Substitutions in an antibody Fv against a helical, mostly nonpolar face of a YcaO domain-containing protein

The target is a YcaO domain-containing protein from Amycolatopsis, and the Fv covers a largely greasy patch on it. Leucines, alanines, a tryptophan and a proline from helices and the loops beside them make up most of the surface, with two acidic residues among them. No binding has been measured here: the structures and the outcomes below are all computed.

Target: MYMTTVALAATEGAPQRRLDSNLVVDLLWALAAPELGIQHLRVVTGPGRIRLVVFSVAADARSGALAGKSLCENAIRSAPQLRGWYVEPGAADRPVARSD

Starting Fv: VH: QVQLVQSGGEVKKPGASVKVSCKASGYTFNSPKLSWVRQAPGQGLEWMGWILPHFEITNYEQKFQGRVTMTTDTSTGTAYMELRSLTSDDTAVYYCARPIKDSTSRYSFGFLGVWGQGTTVTVSS VL: DIQLTQSPDSLAVSLGERATINCKSSQSLYGSKSHVNYDAWYQQKPGQPPKLLIYWLENRQSGVPDRFSGSGSGTDFTLTISSLQAEDVAVYYCQQYKRGPVTFGGGTKVDIK

Predicted structure:
Amino acid sequence: MYMTTVALAATEGAPQRRLDSNLVVDLLWALAAPELGIQHLRVVTGPGRIRLVVFSVAADARSGALAGKSLCENAIRSAPQLRGWYVEPGAADRPVARSD
Amino acid sequence: QVQLVQSGGEVKKPGASVKVSCKASGYTFNSPKLSWVRQAPGQGLEWMGWILPHFEITNYEQKFQGRVTMTTDTSTGTAYMELRSLTSDDTAVYYCARPIKDSTSRYSFGFLGVWGQGTTVTVSS
Amino acid sequence: DIQLTQSPDSLAVSLGERATINCKSSQSLYGSKSHVNYDAWYQQKPGQPPKLLIYWLENRQSGVPDRFSGSGSGTDFTLTISSLQAEDVAVYYCQQYKRGPVTFGGGTKVDIK
Repeated sequence: MYMTTVALAATEGAPQRRLDSNLVVDLLWALAAPELGIQHLRVVTGPGRIRLVVFSVAADARSGALAGKSLCENAIRSAPQLRGWYVEPGAADRPVARSD
Repeated sequence: QVQLVQSGGEVKKPGASVKVSCKASGYTFNSPKLSWVRQAPGQGLEWMGWILPHFEITNYEQKFQGRVTMTTDTSTGTAYMELRSLTSDDTAVYYCARPIKDSTSRYSFGFLGVWGQGTTVTVSS
Repeated sequence: DIQLTQSPDSLAVSLGERATINCKSSQSLYGSKSHVNYDAWYQQKPGQPPKLLIYWLENRQSGVPDRFSGSGSGTDFTLTISSLQAEDVAVYYCQQYKRGPVTFGGGTKVDIK
């Protein structure tokens, strides 16, 4: 199981909304396909900012990071409240390896 | 505890539209996903789609695409399902339903633990 | 789309006897990464909405008697009522929620013999 972080930010031209973190968790779970292998989500929000910790089952660290990024990109495409937002480059952090 | 209370039954003519309401009783409406399911007389359950309140995100079953609109008014805790261009095949009981939020945090939004009482829509000429 | 086929269409069971309802899926409902089966069961009595009984294959919803159990694997799922009671007369539906669109089985009517 891999732990990765993903950060989303509003562009300067978009509203700098602070979204309810519980609603963001609900959004992400509603959009998560089982094939992404996502097991847990932790979300912290601020004005024009969303930070996530994503725990996933994947073949390797890169695949785990892509699952989290793909989910967030889908959320940006799907939610009008995230229009003009983007996934920050280098948002994927070093995975935490677990004995499993 | 949480109940979903739906609007009353309706009789419609072919070609008309119907708009069914669904309100969370006793609580602020804050379900992560609300689904609509219908059941024709003597038939099984047919999933129509879901809406994610607060985010204006919908997912409709293919056969309803273009005929159905699902909306919410989060200030009143009320959801709506509008079905247009009705035919006799649309005669059914229409249910709103939501998942149980206190189960596991993953993929728990797929099964429906809380159901409205149903709204009978009859389409006849 | 994932098709669910229930069998039998109806069955009659004596009070206190075992009732067994089968559901077959056109695709596996097992998530290889999640390690769960995306199967649920509902009870529906005349004039009432469906009531959730079982989810994630074998988890009973709060307030559901322990005579109701779910079992199976992959494509074959079973709802068992270990000792049928009069209040268990209903139609039972299986459901998959692994892939959109959500689909239900055609239903199995359970009656007292």

Residues are numbered sequentially along each chain shown, not by an antibody scheme.

In the starting model, VH covered the target's L23, D26, L27, W29 and A30, along with the S78 to Q81 stretch. CDR-H2 supplied L52, H54, F55 and I57, and CDR-H3 supplied Y107 and F109. VL sat over the other end, around P34, E35, G37 and V57, using K33, Y38 and R99. The VL R99 formed a salt bridge with the target's E35. Each design below was compared with the parent sequence, meaning the best one found up to that point.

The first design carried VH S105->D/Y107->W/F109->Y, all in CDR-H3. It is predicted to bind more weakly, so the parent sequence stayed as it was. In the parent, Y107 lay against the target's W29, F109 covered D26, W29 and A30, and S105 only grazed W29. The model did not settle on a binding pose for the variant, so no new contacts can be read. One possible factor is charge, since D105 brought a negative side chain into a loop that works near the target's acidic D26.

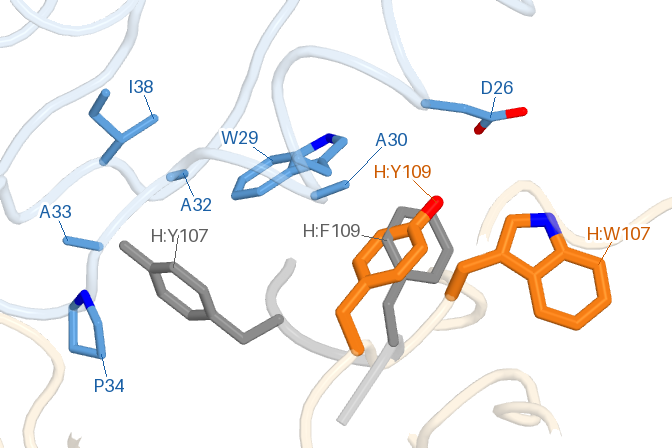
Close-up of VH Y107->W and F109->Y, with the old side chains in gray, the new ones in orange and target residues including D26, W29, A30 and P34 in blue. Throughout, dashed lines are the polar contacts of just the one model drawn; a bond that most other predictions lack is treated as absent in the text.

Next came VH L52->Y/E56->M in CDR-H2. This design scores far below the parent sequence in the calculation, and it was not kept. L52 had been resting on the target's L27 and A30, while E56 merely brushed P80. Again the prediction gave no dependable pose. Tyrosine is larger and more polar than leucine, which may suit this small nonpolar contact poorly, but the two changes were not tested apart.

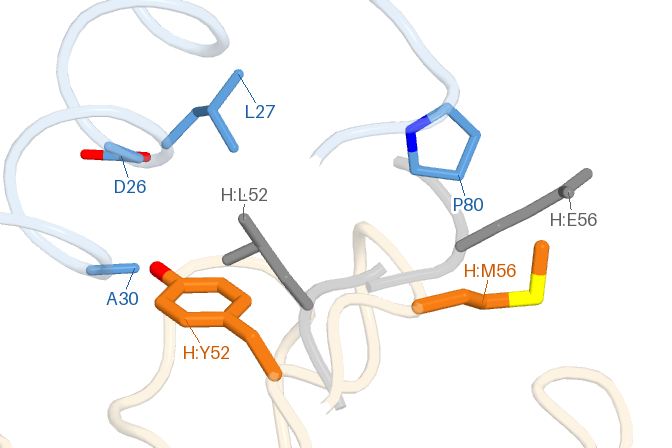
Close-up of VH L52->Y and E56->M, with the target's D26, L27, A30 and P80 drawn.

The third design paired VH F55->Y in CDR-H2 with F109->V in CDR-H3. It is much less likely to bind, by the model, and the parent sequence was retained. F55 had touched the target's L23, L27, A79 and Q81, and F109 had covered D26, W29 and A30. Neither replacement could be placed with confidence. Valine is much smaller than phenylalanine and tyrosine adds a polar hydroxyl, so either change could have cost nonpolar contact.

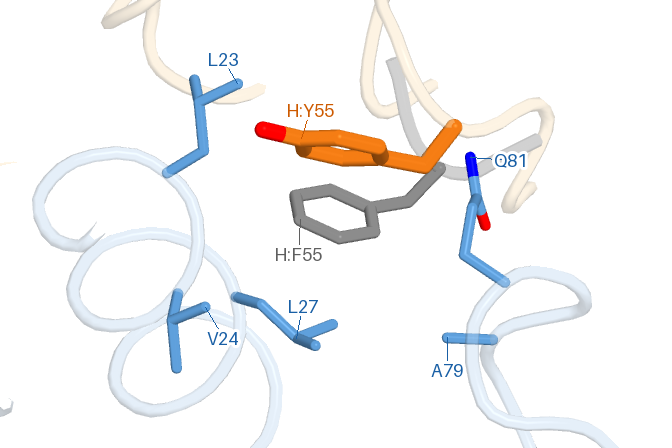
Close-up of VH F55->Y, the variant laid onto the earlier design's pose, with the target's L23, V24, L27, A79 and Q81 drawn.

On the light chain, VL K33->Y/K98->I changed CDR-L1 and CDR-L3 together. The pair is predicted to be harmful, and the parent sequence carried on unchanged. The K33 side chain had hydrogen-bonded to the backbone of the target's E35 and lain against G37 and V57, whereas K98 only skimmed P34. The variant had no reliable pose. Both substitutions removed a positive charge near the acidic E35, which may have contributed.

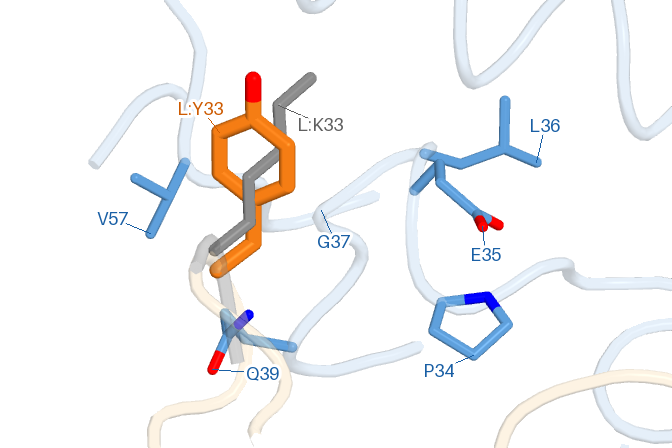
Close-up of VL K33->Y, with target residues including P34, E35, G37 and V57 drawn.

VH K101->Y/R106->G then altered two CDR-H3 positions. The calculation strongly disfavored this design, and it was set aside. The size of the drop is hard to read from the contacts, because K101 had no steady contact with the target and R106 only touched the edge of Q39. The variant also lacked a trustworthy pose, so the cause stays open.

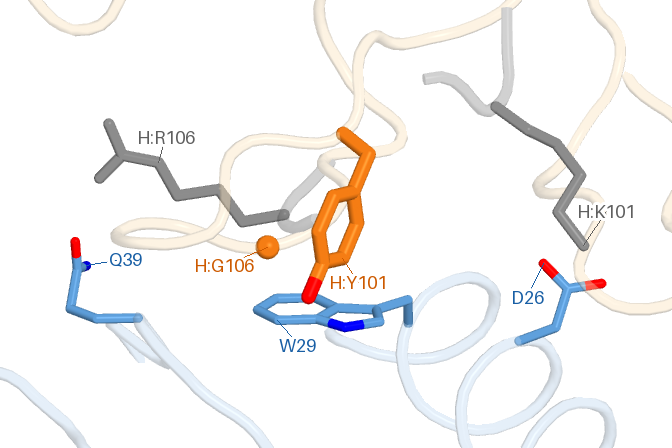
Close-up of VH R106->G and K101->Y, with the target's D26, W29 and Q39 drawn.

The following design combined VH F109->Y with VL S34->A/Y38->W. By the model it is about as likely to bind as the parent sequence, which was kept. This time there was a confident pose. Y109 still met the target's W29 but gave up D26 and A30. VL W38 stayed on P34 as Y38 had, A34 grazed Q39 just as S34 had, and VL K33 picked up contact with E35. Swapping one aromatic for another at VL 38 preserved the contact with the proline, which may help explain the level result.

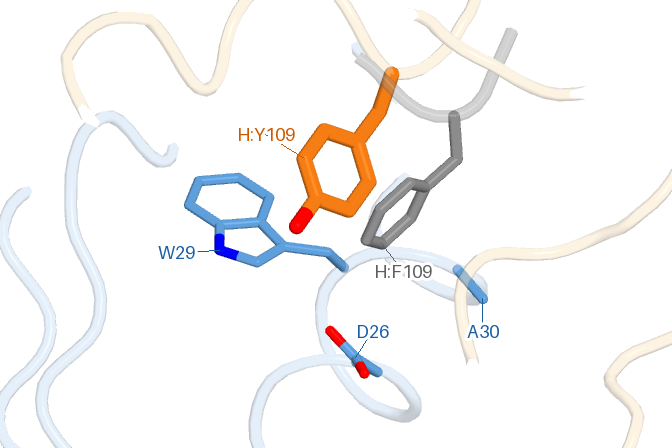
Close-up of VH F109->Y, with the target's D26, W29 and A30 drawn.

VH F55->Q/I57->Q put two glutamines into CDR-H2. This design is predicted to bind far more weakly, and the parent sequence was not replaced. F55 had covered the target's L23, L27, A79 and Q81, and I57 had sat on S78 and A79. No pose could be trusted for the variant. Two polar side chains in place of two nonpolar ones is a plausible reason on a surface this greasy, though the share of each is unknown.

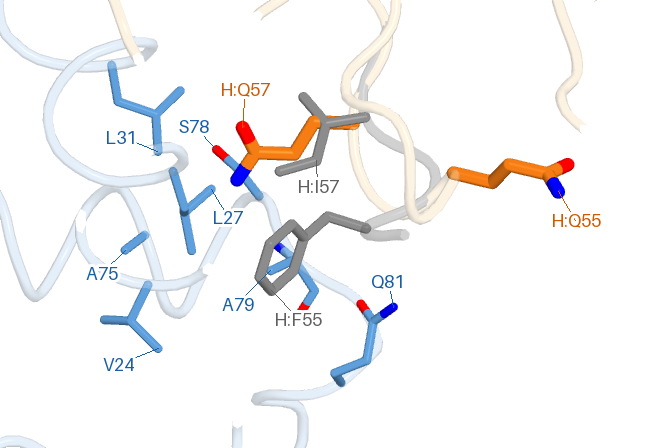
Close-up of VH F55->Q and I57->Q, the variant laid onto the earlier design's pose, with target residues including L27, S78, A79 and Q81 drawn.

VH H54->Y/F55->W changed two neighbors in the same loop. The pair scores far above the parent sequence in the calculation and became the new parent. Y54 kept what H54 had: contact with the target's L23 and a hydrogen bond from its own backbone to Q81. W55 held on to L23, L27, A79 and Q81, added V24, and used its side chain to hydrogen-bond to the backbone of L23. F109 lost its contact with W29. The larger aromatic at 55 probably matters, since the new contacts are there, but no design tested it without Y54.

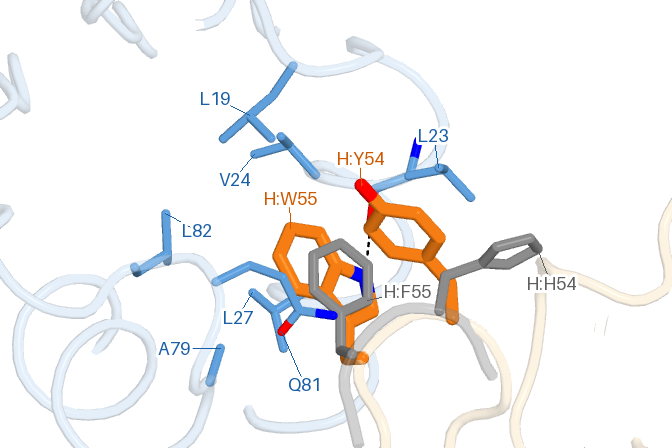
Close-up of VH F55->W and H54->Y, with target residues including L23, V24, L27, A79 and Q81 drawn.

With Y54 and W55 in place, VH S31->R/R106->W was tried. It is predicted to be harmless, with no real change either way, and the parent sequence stood. S31 had hydrogen-bonded to the target's D26. R31 formed a salt bridge with D26 and also touched N22, as expected for opposite charges. At 106, the arginine had rested on Q39, while the tryptophan only grazed W29. A gain at one site may have been offset by a loss at the other.

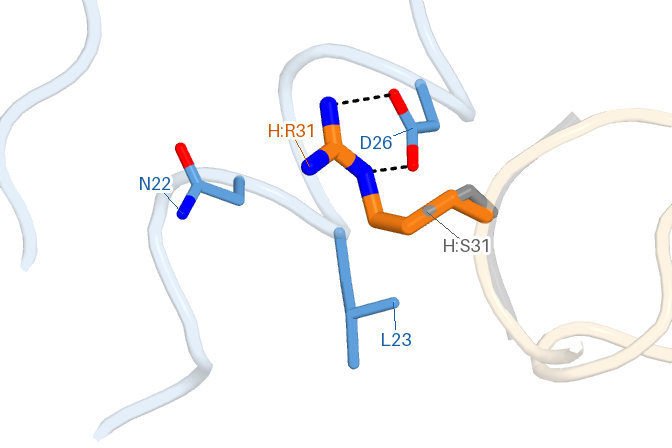
Close-up of VH S31->R, with the target's N22, L23 and D26 drawn.

VH I57->V/S105->T came together with VL G31->Y. This design is predicted to bind more tightly, and all three substitutions were carried forward. V57 kept the contacts of I57 with the target's S78 and A79, and position 105 had no steady contact before or after. VL Y31 lay on P34 and hydrogen-bonded to its backbone, where glycine had offered no side chain. VH Y107 also gained P34, and VL S34 gained a hydrogen bond to Q39. In exchange, VL K33 lost its contact with G37 and its hydrogen bond to the backbone of E35, and VL Y38 moved off P34. The new aromatic on the proline is the likeliest contributor, though it was not isolated.

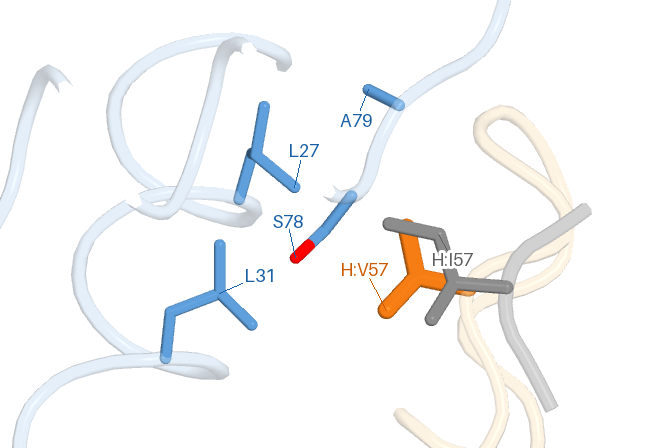
Close-up of VH I57->V, with the target's L27, L31, S78 and A79 drawn.

VH Y107->H/K98->R in VL spanned both chains. The design is less likely to bind, by the model, and the parent sequence was left alone. Y107 had been lying against the target's W29, A32, A33 and P34, and H107 kept no steady contact. VL R98 did form a salt bridge with E35, where K98 had just brushed P34, and VH R106 gained a hydrogen bond to Q39. VH W55 lost L82, and VL S34 lost its hydrogen bond to Q39. The new charge pair apparently did not make up for the contacts lost around the tyrosine.

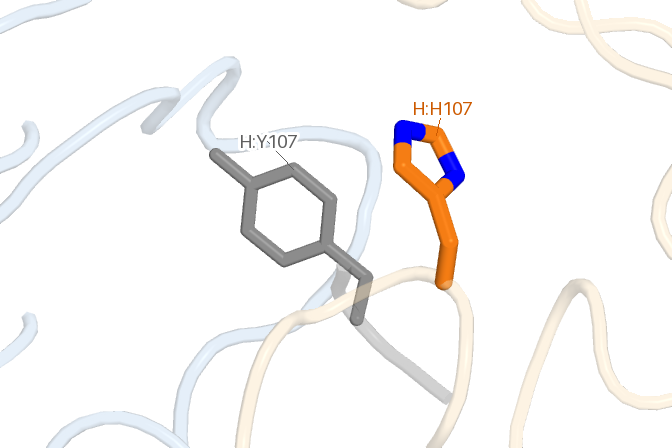
Close-up of VH Y107->H, the old binder laid onto the new pose, with no target residue close enough to be drawn.

Position 98 was changed again in VH G110->S/K98->Y in VL. The combination is favored by the calculation, and both substitutions joined the parent sequence. VL Y98 rested on the target's P34, which K98 had only skimmed. VH position 110 had no steady contact with either residue. Aromatic rings generally sit well against proline, so Y98 is the more natural explanation, but G110->S was never tested separately.

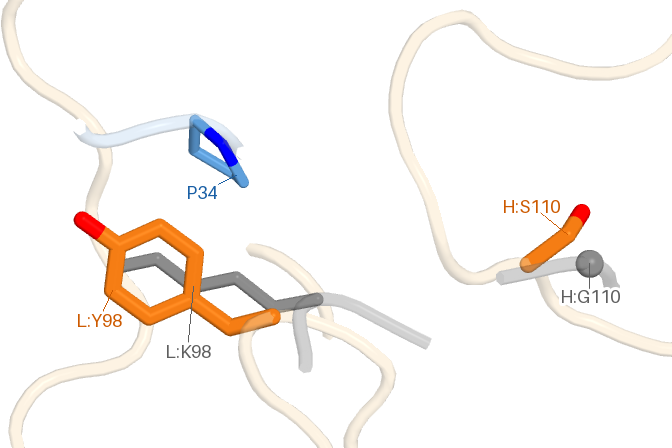
Close-up of VL K98->Y and VH G110->S, with the target's P34 drawn.

VH D102->R/K33->V in VL was compared with that sequence. It is predicted to bind about equally well, and the parent sequence remained. VH R102 formed a salt bridge with the target's D26 and touched N22, where D102 had made no steady contact. VL V33 kept G37 and V57 and added Q39. VH R106 and VL R99 both gained P34. Against that, VH K33 lost A30, and VH Y107 lost A32 and its hydrogen bond to the backbone of I38. These gains and losses may simply have balanced.

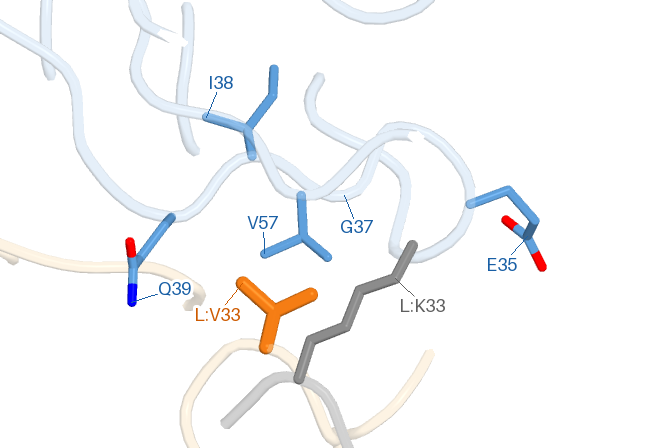
Close-up of VL K33->V, with target residues including E35, G37, Q39 and V57 drawn.

VH S31->L/K33->Y in VL changed a CDR-H1 and a CDR-L1 residue. This design scores below the parent sequence, by prediction, and was dropped. VH L31 only grazed the target's N22, L23 and D26, giving up the hydrogen bond that S31 had made to D26. VL Y33 kept V57 but not G37. Nearby, VL Y31 lost its contact with P34 and its hydrogen bond to that residue's backbone, and VH Y107 lost I38. Leucine cannot replace the polar contact with D26, which is one likely part of the cost.

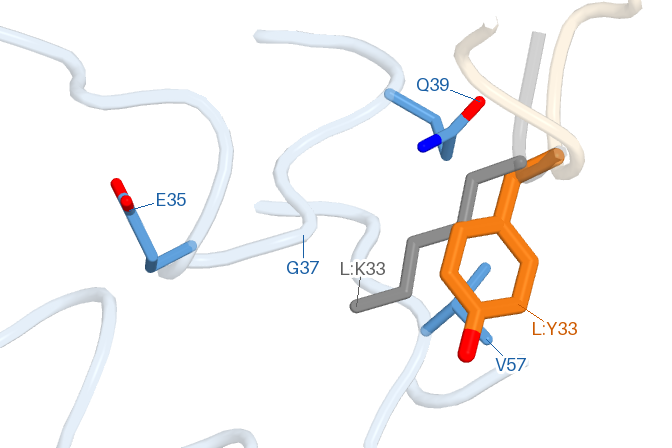
Close-up of VL K33->Y, with the target's E35, G37, Q39 and V57 drawn.

VH V57->S/Y107->M touched CDR-H2 and CDR-H3. It is predicted to be harmful, and the parent sequence was kept. S57 hydrogen-bonded to the backbone of the target's S78 but lost A79. Y107 had reached W29, A32, P34 and I38, with a backbone-to-backbone hydrogen bond to W29 and a side-chain one to the backbone of I38. M107 kept only contact with W29. Methionine has neither the ring nor the hydroxyl of tyrosine, which fits the loss at 107.

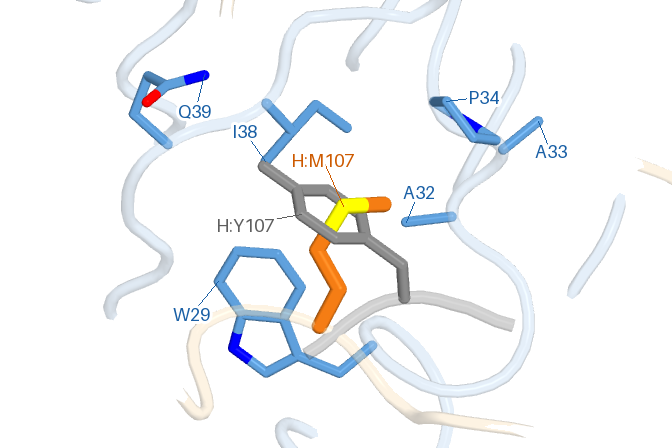
Close-up of VH Y107->M, with target residues including W29, A32, P34 and I38 drawn.

VH Y107->D/S108->A was combined with VL Y38->F. The design is predicted to bind more weakly, and the parent sequence did not change. D107 lost every contact described above for Y107. S108 had hydrogen-bonded through its side chain to the backbones of the target's A30 and A32, with a further backbone-to-backbone bond to A32, and A108 kept none of these. VL F38 lost the slight touch Y38 had on P34. A small charged residue is a poor stand-in for tyrosine on a nonpolar surface, though the three changes cannot be separated.

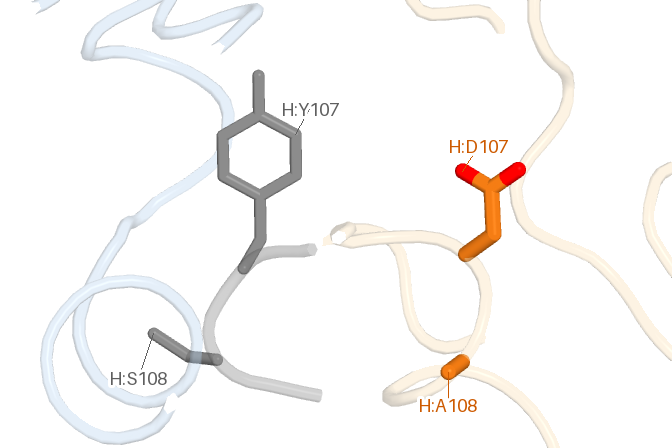
Close-up of VH Y107->D and S108->A, the old binder laid onto the new pose, with no target residue close enough to be drawn.

The last design was VL K33->V/G100->L. The calculation put it level with the parent sequence, so nothing was carried forward. V33 lay against the target's Q39 and V57 but not G37, and position 100 had no steady contact before or after. VH Y107 lost A32, P34 and I38, while VH S108 gained W29. Why those losses left the prediction unchanged is not clear from the contacts.

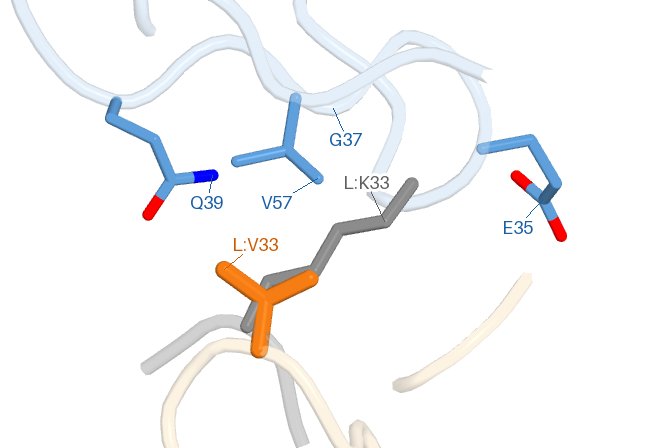
Close-up of VL K33->V, with the target's E35, G37, Q39 and V57 drawn.

The best design overall is therefore the parent sequence used in those last comparisons. It differs from the start by H54->Y, F55->W, I57->V, S105->T and G110->S in VH and by G31->Y and K98->Y in VL. It is predicted to bind far more tightly than the starting Fv, with a confident modelled interface.

Final Fv: VH: QVQLVQSGGEVKKPGASVKVSCKASGYTFNSPKLSWVRQAPGQGLEWMGWILPYWEVTNYEQKFQGRVTMTTDTSTGTAYMELRSLTSDDTAVYYCARPIKDSTTRYSFSFLGVWGQGTTVTVSS VL: DIQLTQSPDSLAVSLGERATINCKSSQSLYYSKSHVNYDAWYQQKPGQPPKLLIYWLENRQSGVPDRFSGSGSGTDFTLTISSLQAEDVAVYYCQQYYRGPVTFGGGTKVDIK

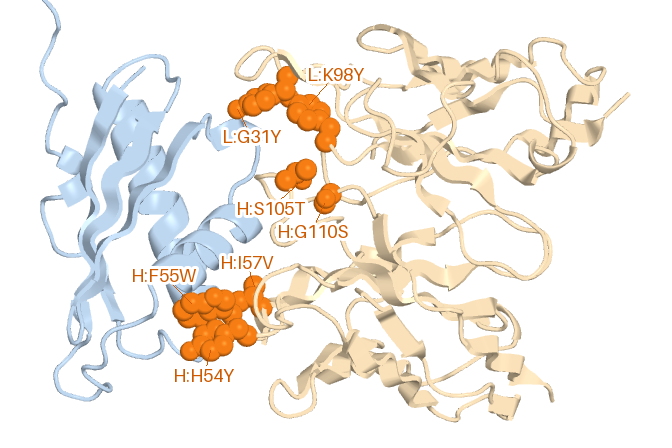
The whole final complex, with the target in pale blue, the binder in pale orange and the side chains that differ from the start as orange spheres.

What this target wants, as far as the predictions go, is a broad nonpolar and aromatic surface with a few well-placed polar contacts. In CDR-H2, they favor a large aromatic at VH 55 over the target's L23, V24, L27 and A79. Tryptophan came with the large gain, while tyrosine and glutamine came in designs that fell far behind, always with a second change. At VH 57, a small branched nonpolar residue such as valine or isoleucine is the safer choice beside S78 and A79, as designs with serine or glutamine did worse. L52 is best left over L27 and A30, since the one design that altered it dropped sharply.

In CDR-H3, the predictions favor keeping Y107, which reaches W29, A32, P34 and I38. Designs with tryptophan, histidine, methionine or aspartate there all scored lower, though never with that change alone. S108 also looks worth keeping for its hydrogen bonds to A30 and A32.

On VL, tyrosines at 31 and 98 suit the target's P34, and R99 pairs with the acidic E35. Position 33 accepted lysine or valine, whereas both designs with tyrosine there did worse. At VH 31, serine or arginine can make a polar contact with D26, and leucine cannot. The changes to avoid, on these predictions, are polar replacements in the nonpolar part of CDR-H2, loss of the tyrosine at VH 107, and reliance on one added salt bridge to pay for lost contacts elsewhere.